The target was the bacterial DNA sulfur modification protein DndE.

Target sequence: MIGAPVETVRVNELGKRHLSTLKRRTGIKNWNVICRWALCLSLADPSRPPVIDKGNWSNVEMSWSTFAGQYRELYALVLQARCQQDGFEGGQEVLAEQFRLHLHRGLTNLVSREETRDLKGFLGLVAS

Starting binder sequence: SRERLLRRIRRAALKAMRKLIRRLAGDDDDDDDDDDDDFDFDGIDIDDDDDLFEAAIALLLFMVVIRLLRKSGFYTLAAQKLERIYRALVAKLR

The two are predicted to dock like this:
């Protein structure tokens, strides 16, 4: 039985800064939408995500249900499949760590891309 | 097992795609028929930015699913079916 990789989705201070920038650029009102975008972009990247700063968590947090919305099971399953593809074994602790790494790598990659200035640029990423 | 995980992903993705298509087509009725292969893309009308954002994020998740299924080698037919649906949805967003 696959459960949520984390009970609470949190970002570090750098991640919060990226979320604020992306919200301003795109007009997307909800943090969870931007975070979904970030996770998917990172999962689509074949490289392994780098480590993150774990000692500087921000006040941005949401439940797994708020993050995933109607796709609660699918996000968890896809993350588990990516972890297996990368050769990781282990339970909840590995899944939670990989979720955090992918989320933060995705936010960094999103903020760096010219395509993220509006939704039309985002659709170009999806169609490619 | 890896095969069981991929089987669950395929099932969940197909169900989610049907639900998204019906919602975008303005069909609020829950249809219990899971074997409906007749996707009506002509009814899709995305004139609301919130629906456009939701559709785009869902499509990105579906693209991740398709890539995972293709790399597995076990579900190539399933990946092809999902990709056909995905491309039809992307075409409607243009």
């Amino acid at each position: 039985m696959i459960g949520a990789p984390v009970e609470t989705v949190r970002v570090n201070e750098l991640g919060k800064r990226h979320l604020s920038t992306l919200k301003r650029r795109t007009g997307i009102k909800n943090w969870n939408v931007i975070c979904r975008w970030a996770l998917c972009l990172s999962l689509a990247d074949p490289s392994r995500p780098p480590v993150i700063d774990k000692g500087n968590w921000s006040n941005v947090e949401m439940s797994w249900s708020t993050f995933a919305g109607q796709y609660r099971e699918l996000y968890a399953l896809v993350l588990q499949a990516r972890c297996q593809q990368d050769g990781f074994e282990g339970g909840q602790e590995v899944l939670a760590e990989q979720f955090r790494l992918h989320l933060h790598r995705g936010l960094t990659n999103l903020v760096s891309r010219e395509e993220t200035r509006d939704l039309k640029g985002f659709l170009g990423l999806v169609a490619s | 097992s890896r095969e069981r995980l991929l089987r669950r992903i395929r099932r969940a993705a197909l169900k989610a795609m049907r639900k998204l298509i019906r919602r975008l087509a303005g069909d609020d009725d829950d249809d219990d028929d899971d074997d409906d292969d007749d996707f009506d893309f002509d009814g899709i009308d995305i004139d609301d930015d919130d629906d456009l954002f939701e559709a785009a994020i869902a499509l990105l998740l579906f693209m991740v699913v398709i890539r995972l299924l293709r790399k597995s080698g076990f579900y190539t037919l399933a990946a092809q079916k999902l990709e056909r649906i995905y491309r039809a949805l992307v075409a409607k967003l243009r």

All structures and outcomes here were computed, and none came from binding measurements.

## Candidate 1

With histidine in place of the binder's Arg8, phenylalanine in place of Ile9, asparagine in place of Lys71 and tryptophan in place of Tyr86, predicted binding was greatly reduced. His8 lost arginine's salt bridge to target Glu73, and Trp86 lost the hydrogen bond to the backbone of target Val126. Phe9 reached further, to target Val78 and Ala81, and Asn71 hydrogen-bonded to target Gln85, but these gains apparently could not compensate.

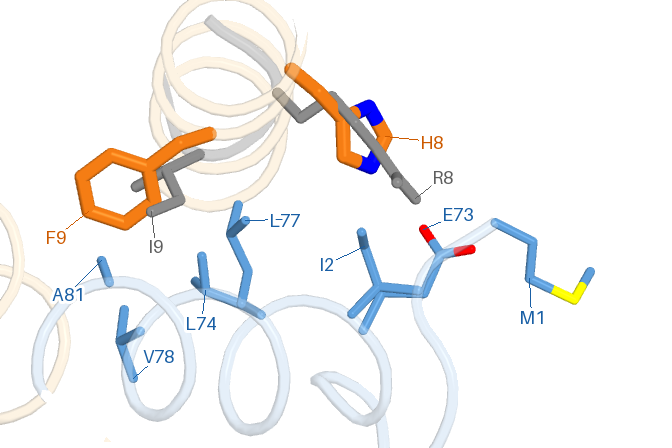
Phe9 and His8 near Glu73, Leu77 and Val78, with old side chains gray, new ones orange and target residues blue. These views use one predicted model apiece and draw its polar contacts as dashes; the description keeps to bonds found in a majority of the models.

## Candidate 2

Aspartate in place of binder Met63 and glutamate in place of Lys71 were predicted to boost binding. Glu71 hydrogen-bonded to target Gln85, which lysine had only rested against, while Asp63 gave up methionine's contact with target Ala44. Binder Arg2 also gained hydrogen bonds to target Gln84 and the Ala81 backbone. The added polar contacts may have helped, though neither mutation was tested alone. This became the parent sequence.

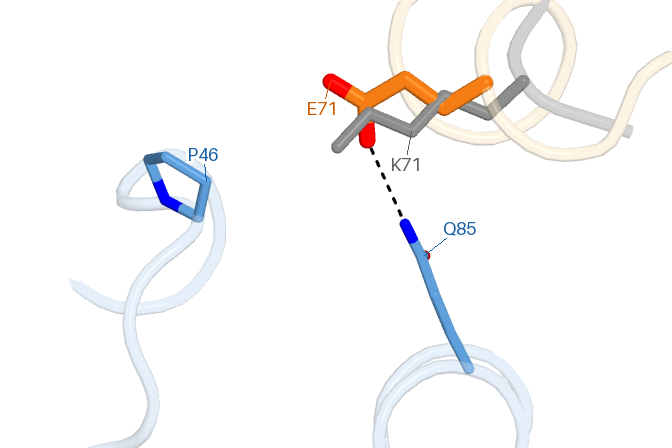
Glutamate in place of Lys71, beside target Pro46 and Gln85.

## Candidate 3

This binder had arginine in place of Ile9, histidine in place of both Ala12 and Arg23, and tyrosine in place of Phe62. It was far inferior by the score and could not be docked reliably. Ile9 had lain against target Leu77 and Val78, and Phe62 against target Leu74, so a charge and a hydroxyl plausibly suited this hydrophobic patch poorly.

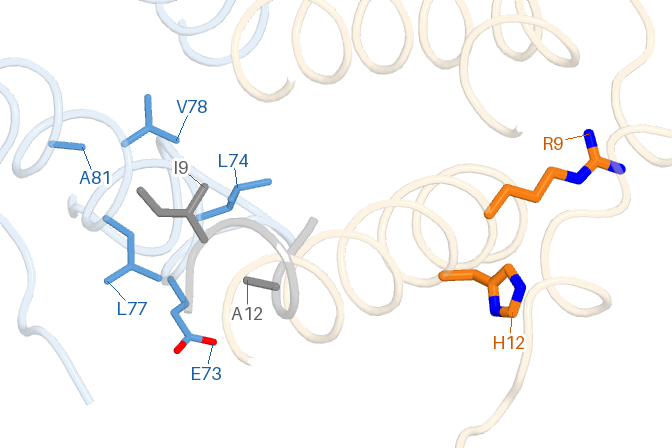
Arg9 and His12, overlaid on the parent pose, near target Glu73, Leu74 and Leu77.

## Candidate 4

Phenylalanine in place of binder Arg23, isoleucine in place of Phe53, lysine in place of Leu61 and methionine in place of Leu68 sharply reduced predicted binding. Leu61 had nestled among target Cys40, Tyr71, Leu74 and Tyr75; lysine kept only Cys40. The binder changed pose, with Met68 occupying roughly Phe53's former site. The cost of burying a charge at position 61 was one likely cause.

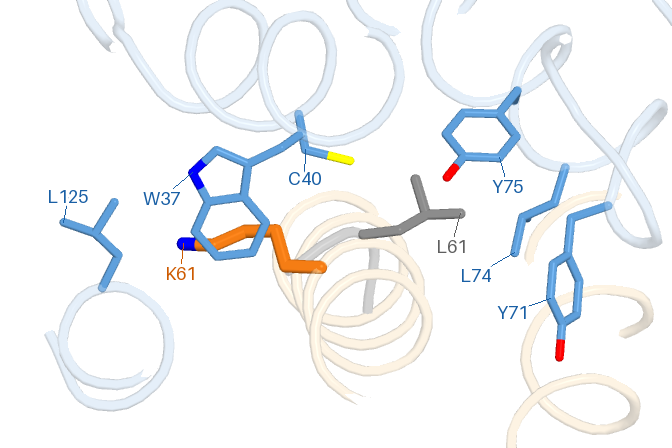
Lysine in place of Leu61, with target Cys40, Tyr71, Leu74 and Tyr75.

## Candidate 5

Lysine in place of binder Leu20 and methionine in place of Ala58 were predicted to diminish binding greatly. Position 20 only grazed target Tyr71 either way, but Met58 lost alanine's close contact with that ring, suggesting a space too tight for a long side chain. Binder Glu54 also lost its salt bridge to target Arg36.

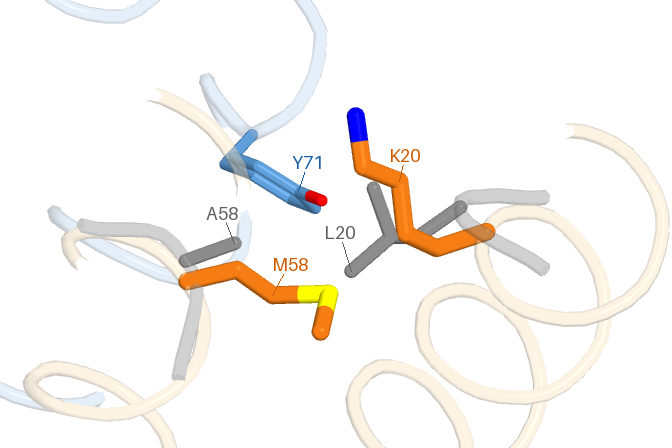
Met58 and Lys20 beside target Tyr71.

## Candidate 6

With asparagine in place of binder Ala12 and tyrosine in place of Leu52, predicted binding was essentially unchanged. Asn12 hydrogen-bonded to target Glu73 and met Leu74 and Leu77, all of which alanine had only brushed. Tyr52 kept leucine's contacts with target Leu119 and Leu123. The new hydrogen bond may only have repaid the cost of displacing water, and the parent sequence was kept.

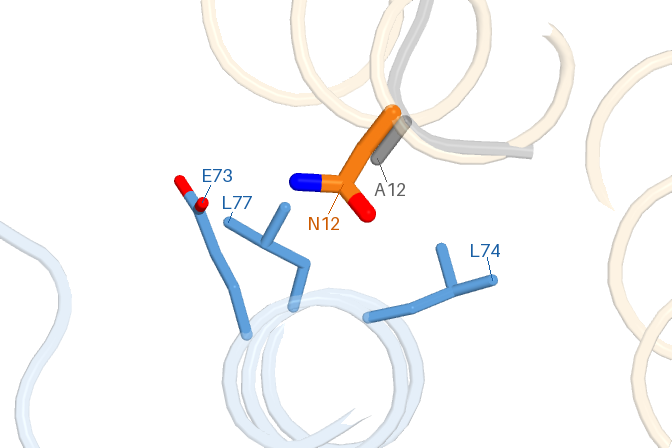
Asparagine in place of Ala12, near target Glu73, Leu74 and Leu77.

## Candidate 7

Leucine in place of both Arg2 and Tyr86, histidine in place of Phe53 and alanine in place of Leu61 left the binder far inferior by the score. No dependable complex emerged. Phe53 had covered target Ile28, Leu119 and Phe122, and Arg2 had supplied hydrogen bonds, but removing most of the central Leu61 side chain seemed especially likely to cost hydrophobic contact.

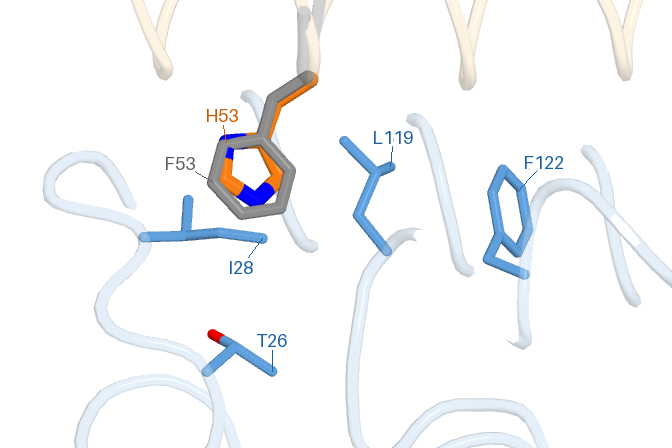
Histidine in place of Phe53, with target Ile28, Leu119 and Phe122.

## Candidate 8

Predicted binding improved with leucine in place of both binder Arg2 and Ala16, and alanine in place of both Ile9 and Leu60. Leu16 extended alanine's contact with target Tyr71 to Leu74. Leu2 lay against target Ala81 and hydrogen-bonded to Gln84 through its backbone. Ala9 kept target Leu77 but released Val78, while Ala60 kept target Cys40 but released Val126.

Binder Leu6 now reached target Ala81, and binder Leu61 reached target Val78, so the smaller side chains may have let the helices settle closer. All four mutations entered the parent sequence.

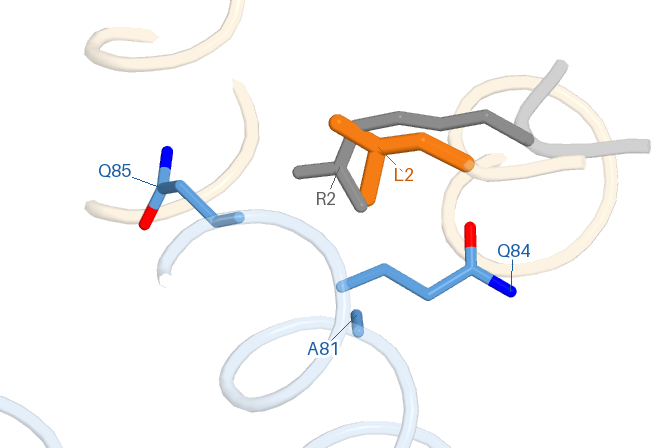
Leucine in place of Arg2, beside target Ala81, Gln84 and Gln85.

## Candidate 9

This binder carried phenylalanine in place of Leu2, glutamate in place of Arg8, serine in place of Ala56 and arginine in place of Ile57. Predicted binding fell steeply. Glu8 could not form the salt bridge to target Glu73, and Arg57 put a positive charge near target Arg36, where isoleucine had fitted against Val33, Arg36 and Trp37. These electrostatic changes probably outweighed the added contacts of Phe2 and Ser56.

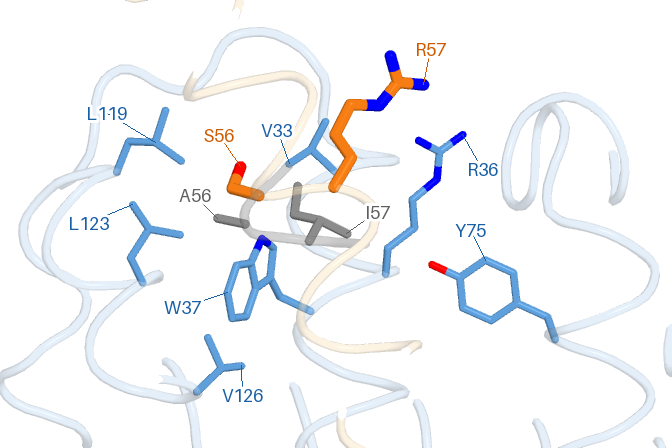
Arg57 and Ser56 near target Val33, Arg36 and Trp37.

## Candidate 10

Tyrosine in place of both binder Leu6 and Arg8, arginine in place of Leu16 and glutamine in place of Glu71 gave a candidate far inferior by the score. Its placement was uncertain. Tyr8 could not supply the salt bridge, Arg16 brought charge where leucine had covered target Tyr71 and Leu74, and Tyr6 may have crowded target Ala81.

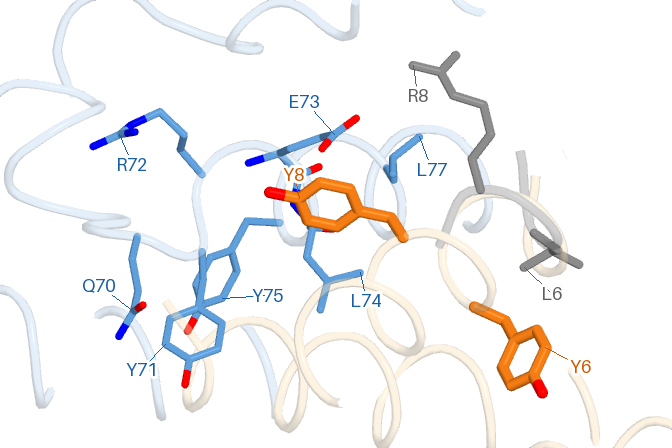
Tyr8 and Tyr6, overlaid on the parent pose, with target Glu73, Leu74 and Leu77.

## Candidate 11

With tryptophan in place of binder Arg8, glutamine in place of Leu16, leucine in place of Ala60 and isoleucine in place of Leu68, predicted binding was much reduced. Trp8 and Gln16 made no lasting contact with the target, and binder Leu2, Leu5 and Leu6 lost contacts too, suggesting that the first helix had loosened. Leu60 regained target Trp37 and Val126, while Ile68 traded target Val78 for Ala81.

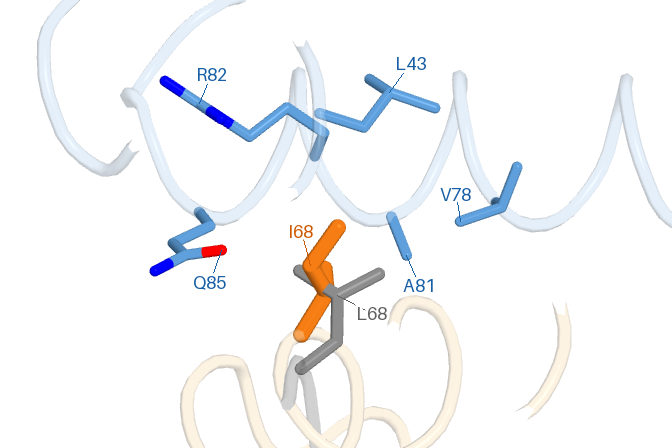
Isoleucine in place of Leu68, near target Val78, Ala81 and Arg82.

## Candidate 12

Phenylalanine in place of binder Leu5, glutamine in place of Arg8, leucine in place of Ala9 and glutamate in place of Ala56 were predicted to diminish binding severely. The salt bridge to target Glu73 disappeared again, and Glu56 set a charge against target Trp37 and Leu123. Leu9 added target Leu74 and Val78, yet binder positions 5 and 6 lost target Ala81, perhaps because the extra bulk propped the helix away.

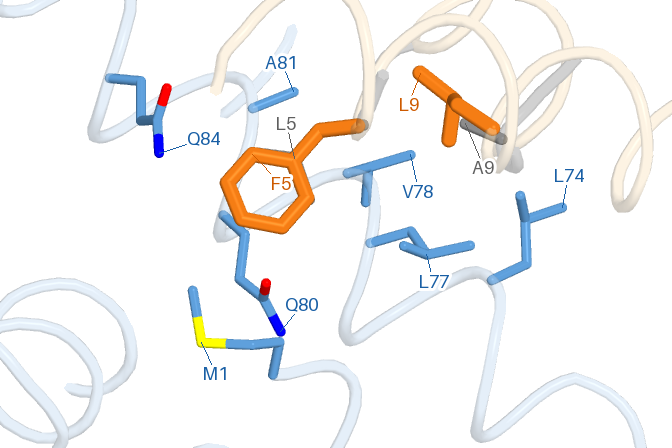
Phe5 and Leu9 along target Leu77, Val78, Gln80 and Ala81.

## Candidate 13

Leucine in place of both binder Lys19 and Ala60 left predicted binding about level. Position 19 went from skimming target Gln70 to no persistent contact. Leu60 added target Trp37 and Val126 to alanine's contact with Cys40, without evident benefit. Either size therefore seemed tolerable there, and the parent sequence stayed.

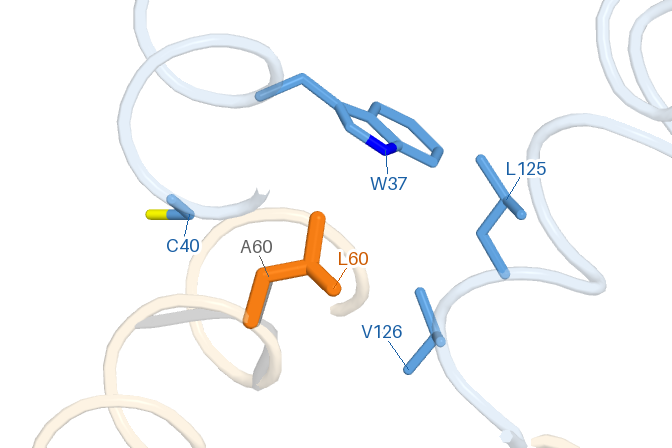
Leucine in place of Ala60, with target Trp37, Cys40 and Val126.

## Candidate 14

With isoleucine in place of Ala9 and glycine in place of Ala56, the binder was inferior by the score. Ile9 added target Leu74 and Val78, but binder Leu6 lost target Ala81 and binder Leu61 lost target Val78, reversing gains from candidate 8. Gly56 exchanged contact with target Val126 for a backbone hydrogen bond to Trp37. Crowding at position 9 or glycine's weak helix preference could each have contributed.

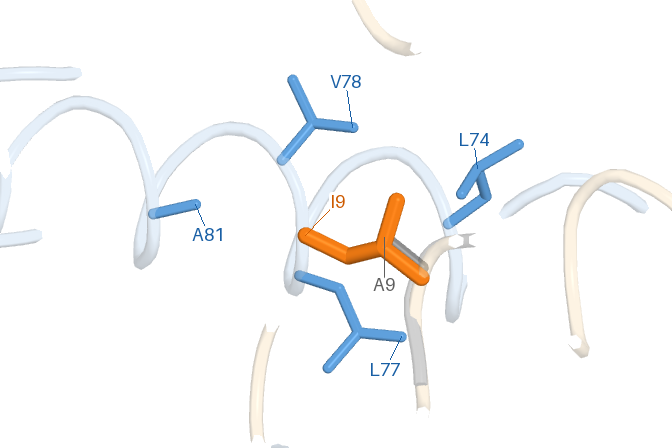
Isoleucine in place of Ala9, near target Leu74, Leu77 and Val78.

## Candidate 15

Threonine in place of binder Leu5, alanine in place of both Phe53 and Ile57, and leucine in place of Ala56 were predicted to boost binding. Thr5 kept target Gln80 and Ala81, added Leu77 and hydrogen-bonded to Gln84. Leu56 left target Val126 to reach Trp37, Leu119 and Leu123. Ala53 retained only target Ile28, and Ala57 retained target Arg36 and Trp37. Moving hydrophobic bulk to position 56 may have improved the fit, though no mutation could be credited alone. This became the parent sequence.

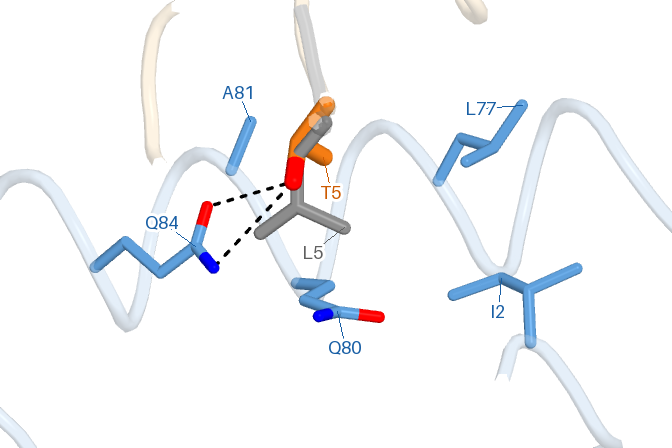
Threonine in place of Leu5, beside target Leu77, Gln80, Ala81 and Gln84.

## Candidate 16

Glutamate in place of binder Ser1, valine in place of Leu2, tryptophan in place of Leu16 and asparagine in place of Phe62 reduced predicted binding drastically. The binder found no convincing position. Leu16 and Phe62 had jointly covered target Tyr71 and Leu74, where tryptophan may have been too large and asparagine too polar.

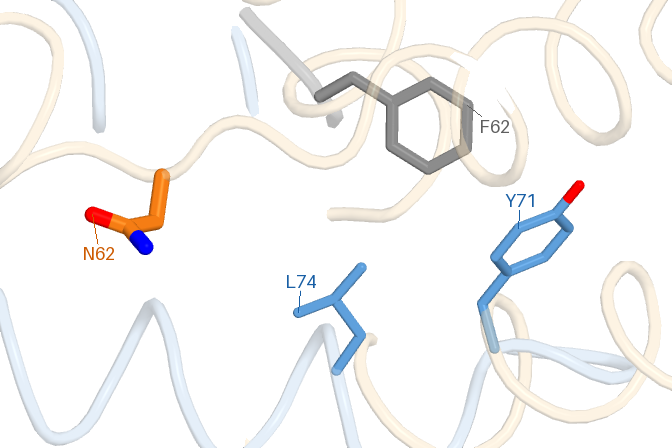
Asparagine in place of Phe62, overlaid on the parent pose, with target Tyr71 and Leu74.

## What the predictions favored

Candidate 15, which retained the changes of candidates 2 and 8 alongside its own, was the best overall. It was far superior to the start by the score, with a confidently modelled interface.

Final binder sequence: SLERTLRRARRAALKLMRKLIRRLAGDDDDDDDDDDDDFDFDGIDIDDDDDLAEALAALALFDVVIRLLRESGFYTLAAQKLERIYRALVAKLR

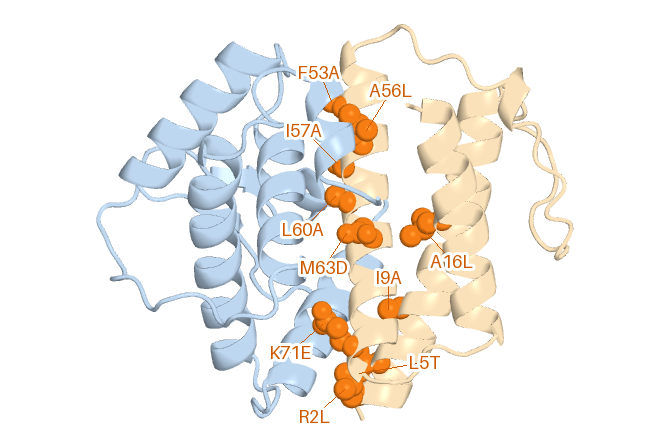
The final complex, with the target pale blue, the binder pale orange and side chains changed from the start as orange spheres.

Because mutations came in groups, preferences at single positions remained inferences. The predictions favored a hydrophobic center, with binder Leu61 among target Cys40, Tyr71, Leu74, Tyr75 and Val78, and binder Leu16 and Phe62 covering target Tyr71 and Leu74. Binder Val64, Val65 and Leu68 extended this surface, while binder Leu56 engaged target Trp37, Leu119 and Leu123.

Alanine suited binder positions 9, 53, 57 and 58, and position 60 accepted alanine or leucine. Along the first helix, the predictions favored binder Arg8 paired with target Glu73, binder Thr5 hydrogen-bonded to target Gln84, and binder Leu2 and Leu6 against target Ala81.

The changes to avoid, all seen in candidates with lower predicted binding, were replacing binder Arg8, shrinking Leu61, putting polar or charged side chains at positions 16, 56, 61 or 62, enlarging Ala9 or Ala58, and bringing positive charge near target Arg36.